# Side-chain swaps in a minibinder against a DUF1330 protein

The target was a DUF1330 domain-containing protein from Alphaproteobacteria, and the starting design was a 94-residue minibinder. All structures and binding effects described here were predicted by computer, and none was measured.

Target sequence: MAAYIIVDLDIKDAGTFERYRQEVPALIRKHGGEYLVRGGAVRVYEGAWQPKRVVLFRFPSMRAIDDFMNDPAYAELKALRHAIADTDLVAVEGV

Starting design: NELMGRPDKDLTPAQRKELIREIYNEAYRRLYDAAETHEEVDIIDAYLDQVFAYMKANKGKSVQEQHRAVQAILRGFERQLAAHRRRMAALARQ

Predicted structure:
């Protein structure tokens, strides 16, 4: 079953984030992922969640997401993102 | 930022570094806050590549000159985005 990563992202240092922007797409593709939403307009219809920038990925499975998240090649990029961005990130299995 | 208009000789190294960071952040924000579709994200990525390539190649230029050049790139983006949206609106009326 397809699975999804939903990210709410607030970048504090775009200059430092450039390496992440350049390198992460190939790593997403390596694990079969694709962008479905990449910072498009957000409308809040209800609830307390006020997203800054939403990114949505589709992966072939929850296992593929786990493999991406735990890929040694991602470790340094993940640490870079944590250092200069506020992130809420969840994975959810689709139907 | 009022310091953005000053010549480099009037800036401390720390002020210069912060202004350069602000140029990148402004460009990133203006480009990505504009996106409504994935096709527009491709346009955005191209202009962000152009900003980063310019800034890397021109680190020796004054902050004022770098800021002016990035603003010109962003104005070009805004024109291209507006033209793209006019084309999409025209197609949707068919």
């Amino acid at each position: 079953m397809a699975a999804y990563i939903i990210v709410d992202l607030d970048i504090k240092d775009a200059g430092t984030f450039e390496r992440y922007r350049q390198e992460v797409p190939a790593l997403i593709r390596k694990h079969g992922g694709e962008y479905l939403v990449r910072g498009g307009a957000v409308r809040v219809y209800e609830g307390a969640w006020q997203p800054k920038r939403v990114v949505l990925f589709r992966f072939p499975s929850m296992r593929a997401i786990d493999d991406f998240m735990n890929d040694p090649a991602y470790a340094e990029l993940k640490a870079l993102r944590h250092a200069i961005a506020d992130t809420d990130l969840v994975a959810v299995e689709g139907v | 930022n009022e310091l953005m208009g000053r010549p480099d000789k009037d800036l401390t190294p720390a002020q210069r570094k912060e202004l350069i960071r602000e140029i990148y952040n402004e460009a990133y924000r203006r480009l990505y806050d504009a996106a409504e579709t994935h096709e527009e994200v491709d346009i955005i990525d191209a202009y962000l590549d152009q900003v980063f390539a310019y800034m890397k190649a021109n680190k020796g230029k004054s902050v004022q000159e770098q800021h002016r050049a990035v603003q010109a790139i962003l104005r070009g983006f805004e024109r291209q985005l507006a033209a793209h949206r006019r084309r999409m609106a025209a197609l949707a009326r068919q």

The binder laid two helices against the target. On helix 1, binder R21 and N25 hydrogen-bonded to the backbone of target K12, and N25 also to that of A14. Binder Y24 rested on target G15, Y28 nestled among target I11, A14, F17 and R53, and Y32 lay against target R21 and R53. In the connecting loop, binder A35 shared a backbone hydrogen bond with target A41.

On helix 2, binder V41 touched target R38, L48 leaned on target R21, and F52 covered target G15 and E18. Binder D45 formed salt bridges with target R21 and R38. Binder D49 paired with target R21 and hydrogen-bonded to Q22, while sitting near the like charge of E18.

Round 1. F52I made the modelled interaction much weaker. The phenylalanine had lain over G15 and E18 on the target's helix, and with isoleucine the binder could not be placed reliably. Glycine leaves the backbone exposed, and a flat ring probably covered that patch better than a short, branched side chain could.

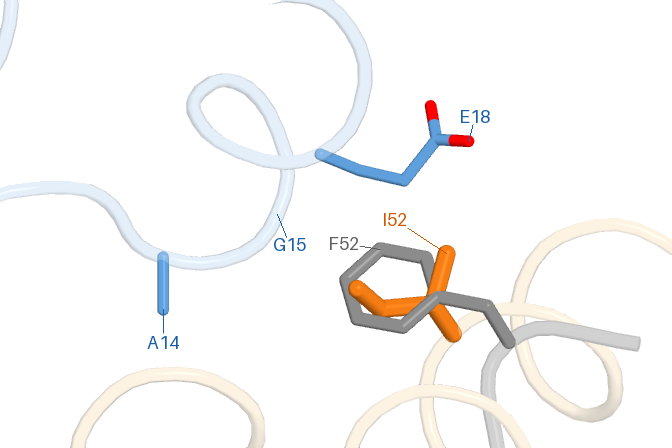
F52I beside target A14, G15 and E18, with the old side chain in gray, the new one in orange and target residues in blue. Only one of the repeated predictions is pictured each time, with dashes for its possible hydrogen bonds; the text goes by what most predictions agree on, which may be fewer bonds.

Round 2. Swapping the binder's arginine in R21N was predicted to destabilize the complex. Asparagine kept the hydrogen bond to the backbone of target K12, and binder Y24 gained a contact with target A14. However, binder N25 lost its own bond to K12, and V41 lost touch with target R38, so the cost may have come from shifts elsewhere in the interface.

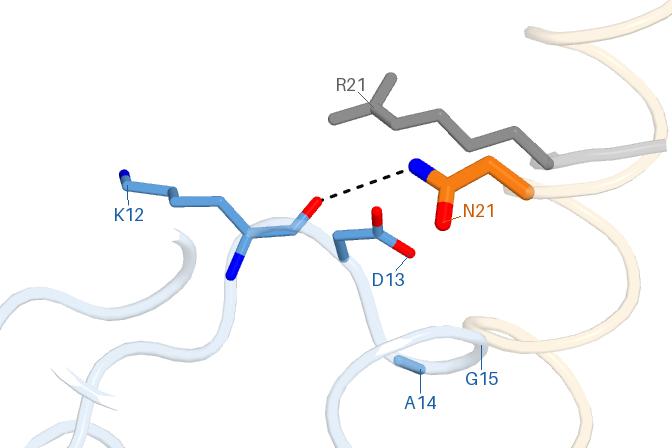
Binder swap R21N with target K12, D13, A14 and G15.

Round 3. With Y28E, the design was far less likely to bind, by the model. The tyrosine had touched target I11, A14 and F17 and both contacted and hydrogen-bonded to R53, whereas the variant had no convincing docked position. Glutamate can pair with arginine, but charge apparently could not replace a large ring on this partly nonpolar surface.

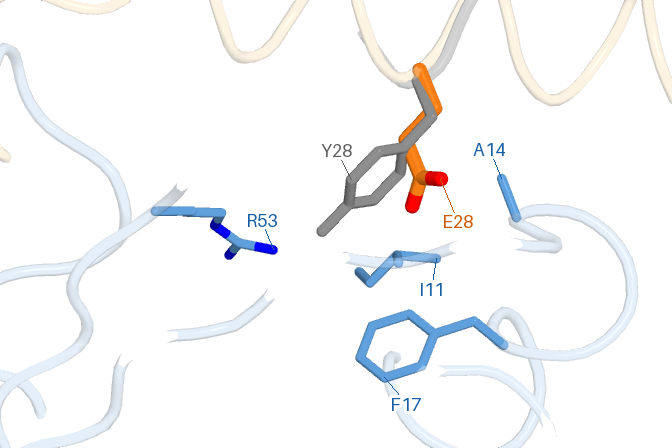
Y28E laid onto the earlier design's pose, among target I11, A14, F17 and R53.

Round 4. L48E was expected to reduce affinity sharply. Leucine had rested against target R21, and no dependable arrangement emerged for glutamate. The swap removed a nonpolar contact and put another acid near binder D45 and D49 and target E18, which may have crowded the site with negative charge.

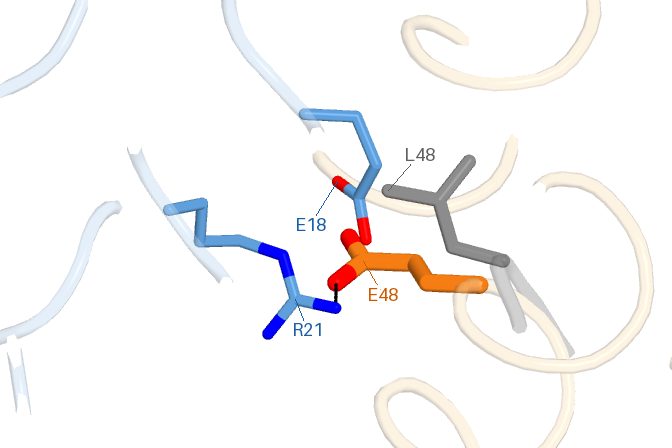
L48E next to target E18 and R21.

Round 5. F52A was predicted to destabilize the complex severely. Without the ring over target G15 and E18, the binder's position became uncertain. Alanine's lone methyl group was presumably too small to cover that surface.

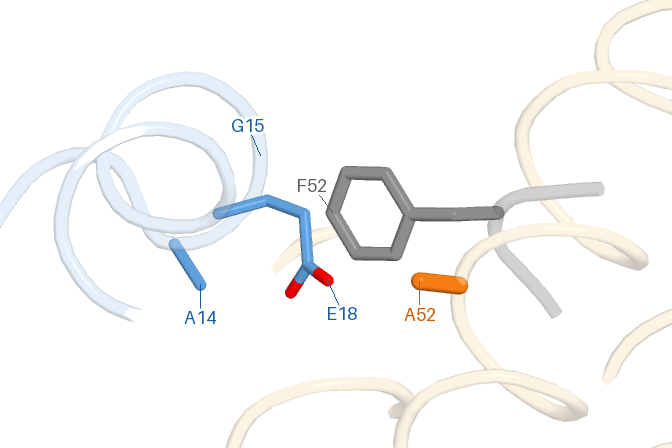
F52A facing target A14, G15 and E18.

Round 6. Under D45S+L48F, the modelled interaction got weaker. Serine offered a hydrogen bond to target R21 in place of the salt bridges to R21 and R38, and the new phenylalanine lay on target A14 and E18 instead of R21. Elsewhere, binder Y24 reached target A14 and Y32 hydrogen-bonded to target R21, while Y28 lost target F17 and F52 lost target G15. The missing salt bridges were a plausible cause, but the effects of the two swaps could not be separated.

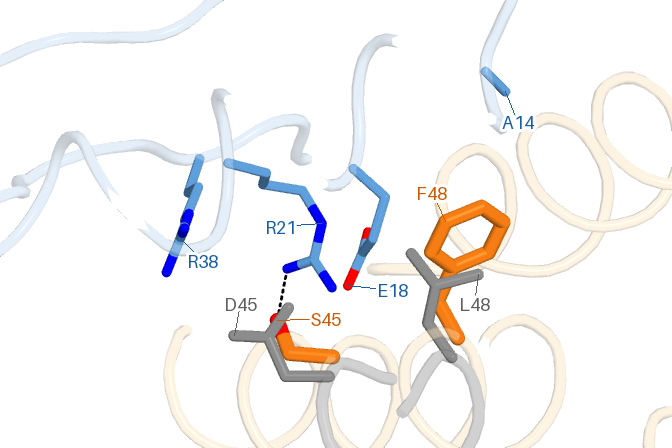
D45S+L48F with target A14, E18, R21 and R38.

Round 7. N25D left the design less likely to bind, by the model. Asparagine had hydrogen-bonded to the backbone of target K12 and A14, and the variant gave no trustworthy binding geometry. Aspartate has nearly the same shape but lacks the amide that donates hydrogen bonds to backbone carbonyls, which probably mattered here.

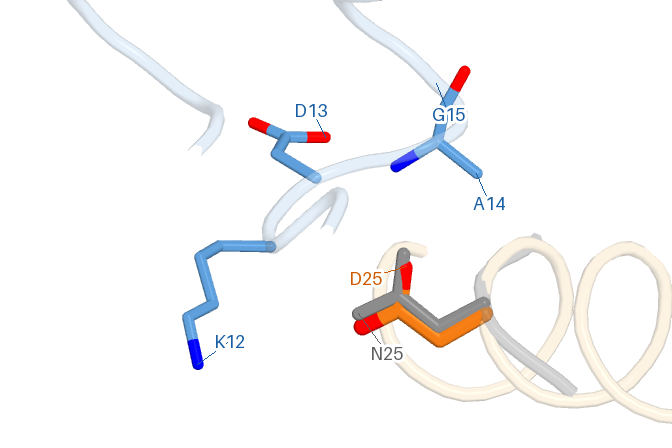
N25D superimposed on the earlier design's pose, near target K12, D13, A14 and G15.

Round 8. L48I weakened the modelled interaction greatly. Leucine's contact with target R21 gave way to a poorly defined complex. The two side chains are isomers and similarly hydrophobic, so the result pointed to shape: isoleucine branches closer to the backbone, which changes its reach and suits a helix less well.

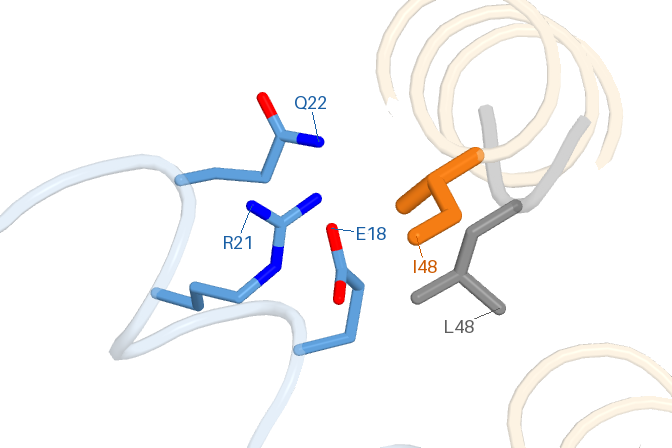
L48I alongside target E18, R21 and Q22.

Round 9. L48H was expected to reduce affinity. Histidine still lay against target R21 and added hydrogen bonds to it and to E18, so the contacts alone did not explain the loss. Perhaps those bonds failed to repay the cost of stripping water from a polar ring.

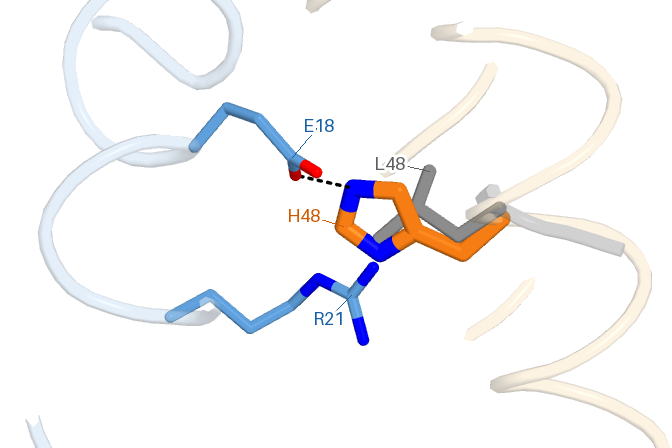
L48H near target E18 and R21.

Round 10. Y24G was predicted to stabilize the complex, and this variant replaced the starting sequence as the working design. Tyrosine had rested on target G15, whereas glycine only grazed A14. Binder Y32 gained a hydrogen bond to target R53, and Y28 lost its contact with target F17. Glycine usually costs a helix some stability, but removing the bulky ring may have let helix 1 settle more favorably against the target.

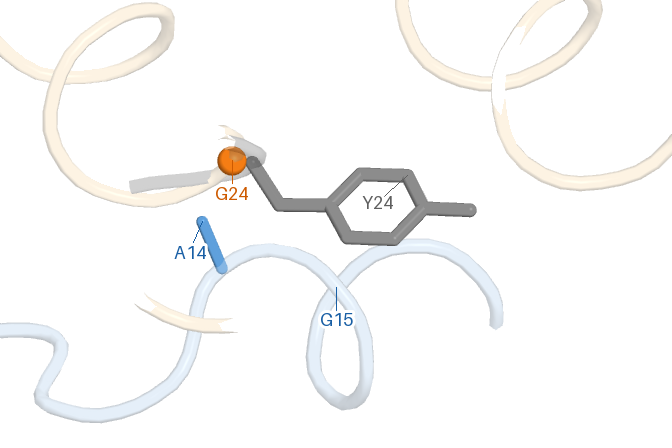
Y24G opposite target A14 and G15.

Round 11. With V41M, the modelled interaction got stronger, and the swap joined Y24G in the working design. Both valine and methionine lay against R38 on a target strand, so no new partner accounted for the gain. The longer, more flexible methionine may have fitted the nonpolar stem of that arginine more closely.

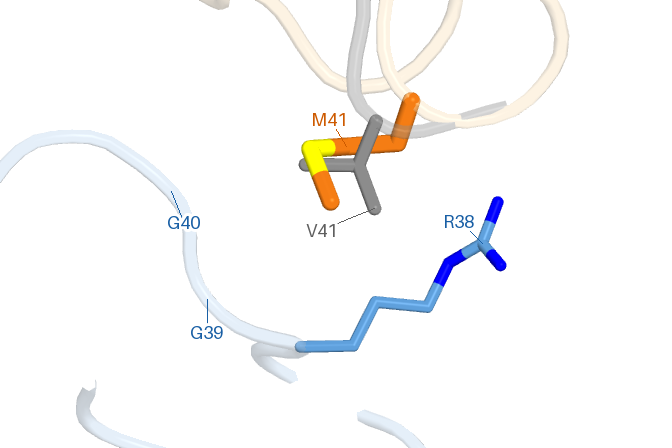
V41M with target R38, G39 and G40.

Round 12. N25K+M41E made binding far less likely, by the model. Binder N25 had bonded to the backbone of target K12 and A14, and M41 had touched target R38; with both replaced, the binder found no reliable seat. Lysine may have been too long for the backbone site, or glutamate a poor substitute for a nonpolar contact, but neither swap was tried alone.

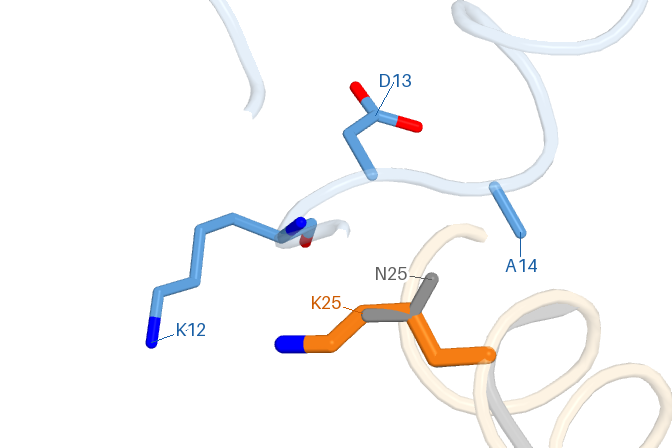
N25K laid onto the earlier design's pose, beside target K12, D13 and A14.

Round 13. D45L was expected to reduce affinity by a wide margin. Aspartate had formed salt bridges with target R21 and R38, while leucine scarcely brushed either. A site between two positive side chains appeared to need a negative charge.

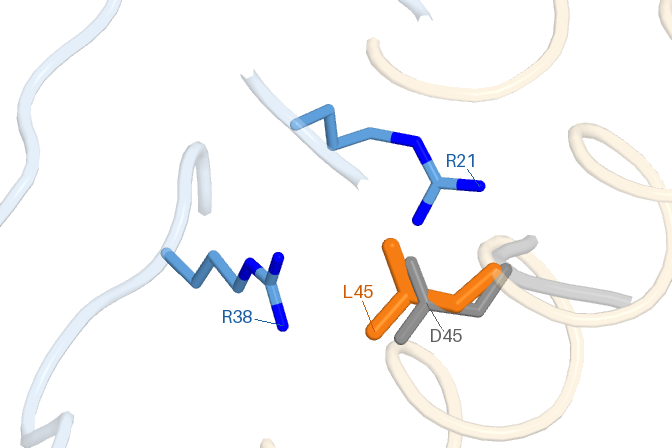
D45L with target R21 and R38.

Round 14. R29D+I44A was expected to enhance affinity, and both swaps entered the working design. Binder R29 had made only glancing contact with the like-charged target R53, and aspartate formed a salt bridge with it. Binder position 44 had no lasting target contact before or after. Elsewhere, binder H38 came to rest on target R38, and Y32 stopped packing against target R53. The charge reversal was the more obvious explanation, although an indirect contribution from I44A could not be excluded.

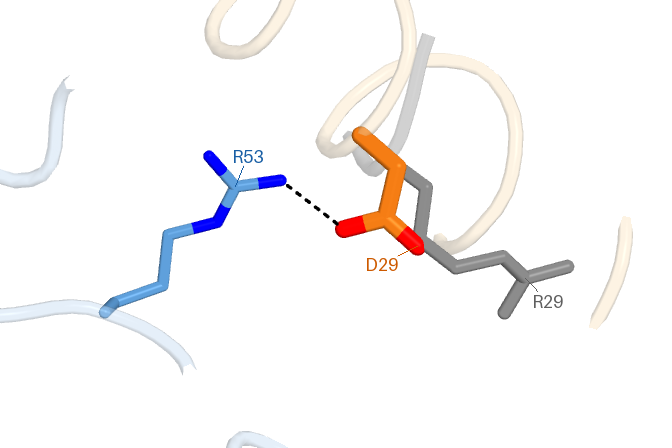
R29D facing target R53.

Round 15. After F52L, the modelled interaction was much weaker. In the working design the ring had spanned target A14, G15 and E18, and leucine left the docking unresolved. Together with the isoleucine and alanine results, this suggested that the site called for a broad, flat face as well as nonpolar character.

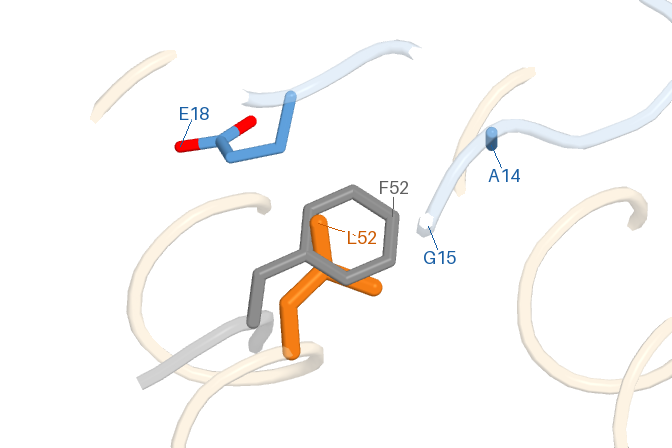
F52L beside target A14, G15 and E18.

Round 16. D45T was predicted to destabilize the complex greatly. The aspartate that had bridged target R21 and R38 was gone, and no credible bound arrangement remained. Threonine is polar but neutral, so, like serine and leucine before it, it probably fell short for lack of charge.

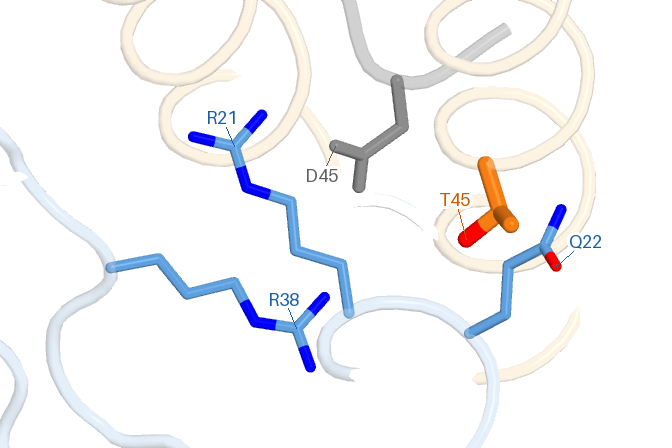
D45T near target R21, Q22 and R38.

The best design overall was the working design from round 14, carrying Y24G+R29D+V41M+I44A. By the model, it was far more likely to bind than the start, and its interface was predicted with confidence.

Final design: NELMGRPDKDLTPAQRKELIREIGNEAYDRLYDAAETHEEMDIADAYLDQVFAYMKANKGKSVQEQHRAVQAILRGFERQLAAHRRRMAALARQ

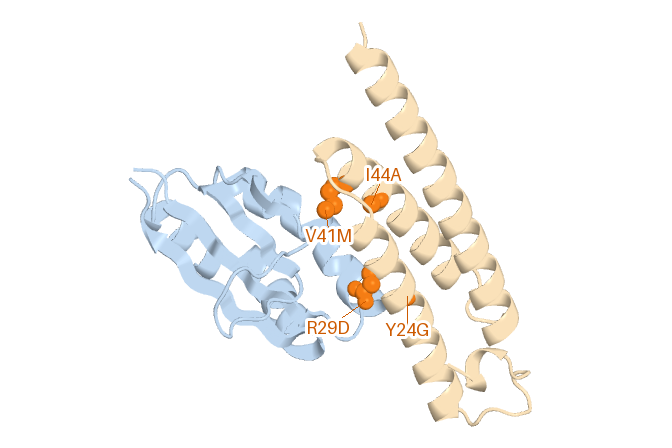
The whole final complex, with the target in pale blue, the binder in pale orange and side chains that differ from the start as orange spheres.

Taken together, the predictions favored a binder that met the target's arginines with acids. In the final model, binder D45 bridged target R21 and R38, D49 paired with target R21, D42 with target R38, and D29 and D33 with target R53. Of these, only D45 was probed by single swaps. Nonpolar side chains completed that surface, with leucine preferred at binder position 48 against target R21, and methionine over valine at 41 against target R38.

Around the start of the target's helix, the predictions favored aromatic rings at binder positions 28 and 52, backbone hydrogen bonds from binder R21 and N25, and glycine over tyrosine at 24. They argued against a neutral residue at 45, an aliphatic one at 52, and acids at 25, 28 or 48. Even swaps that looked conservative, such as N25D and L48I, lowered the expected affinity.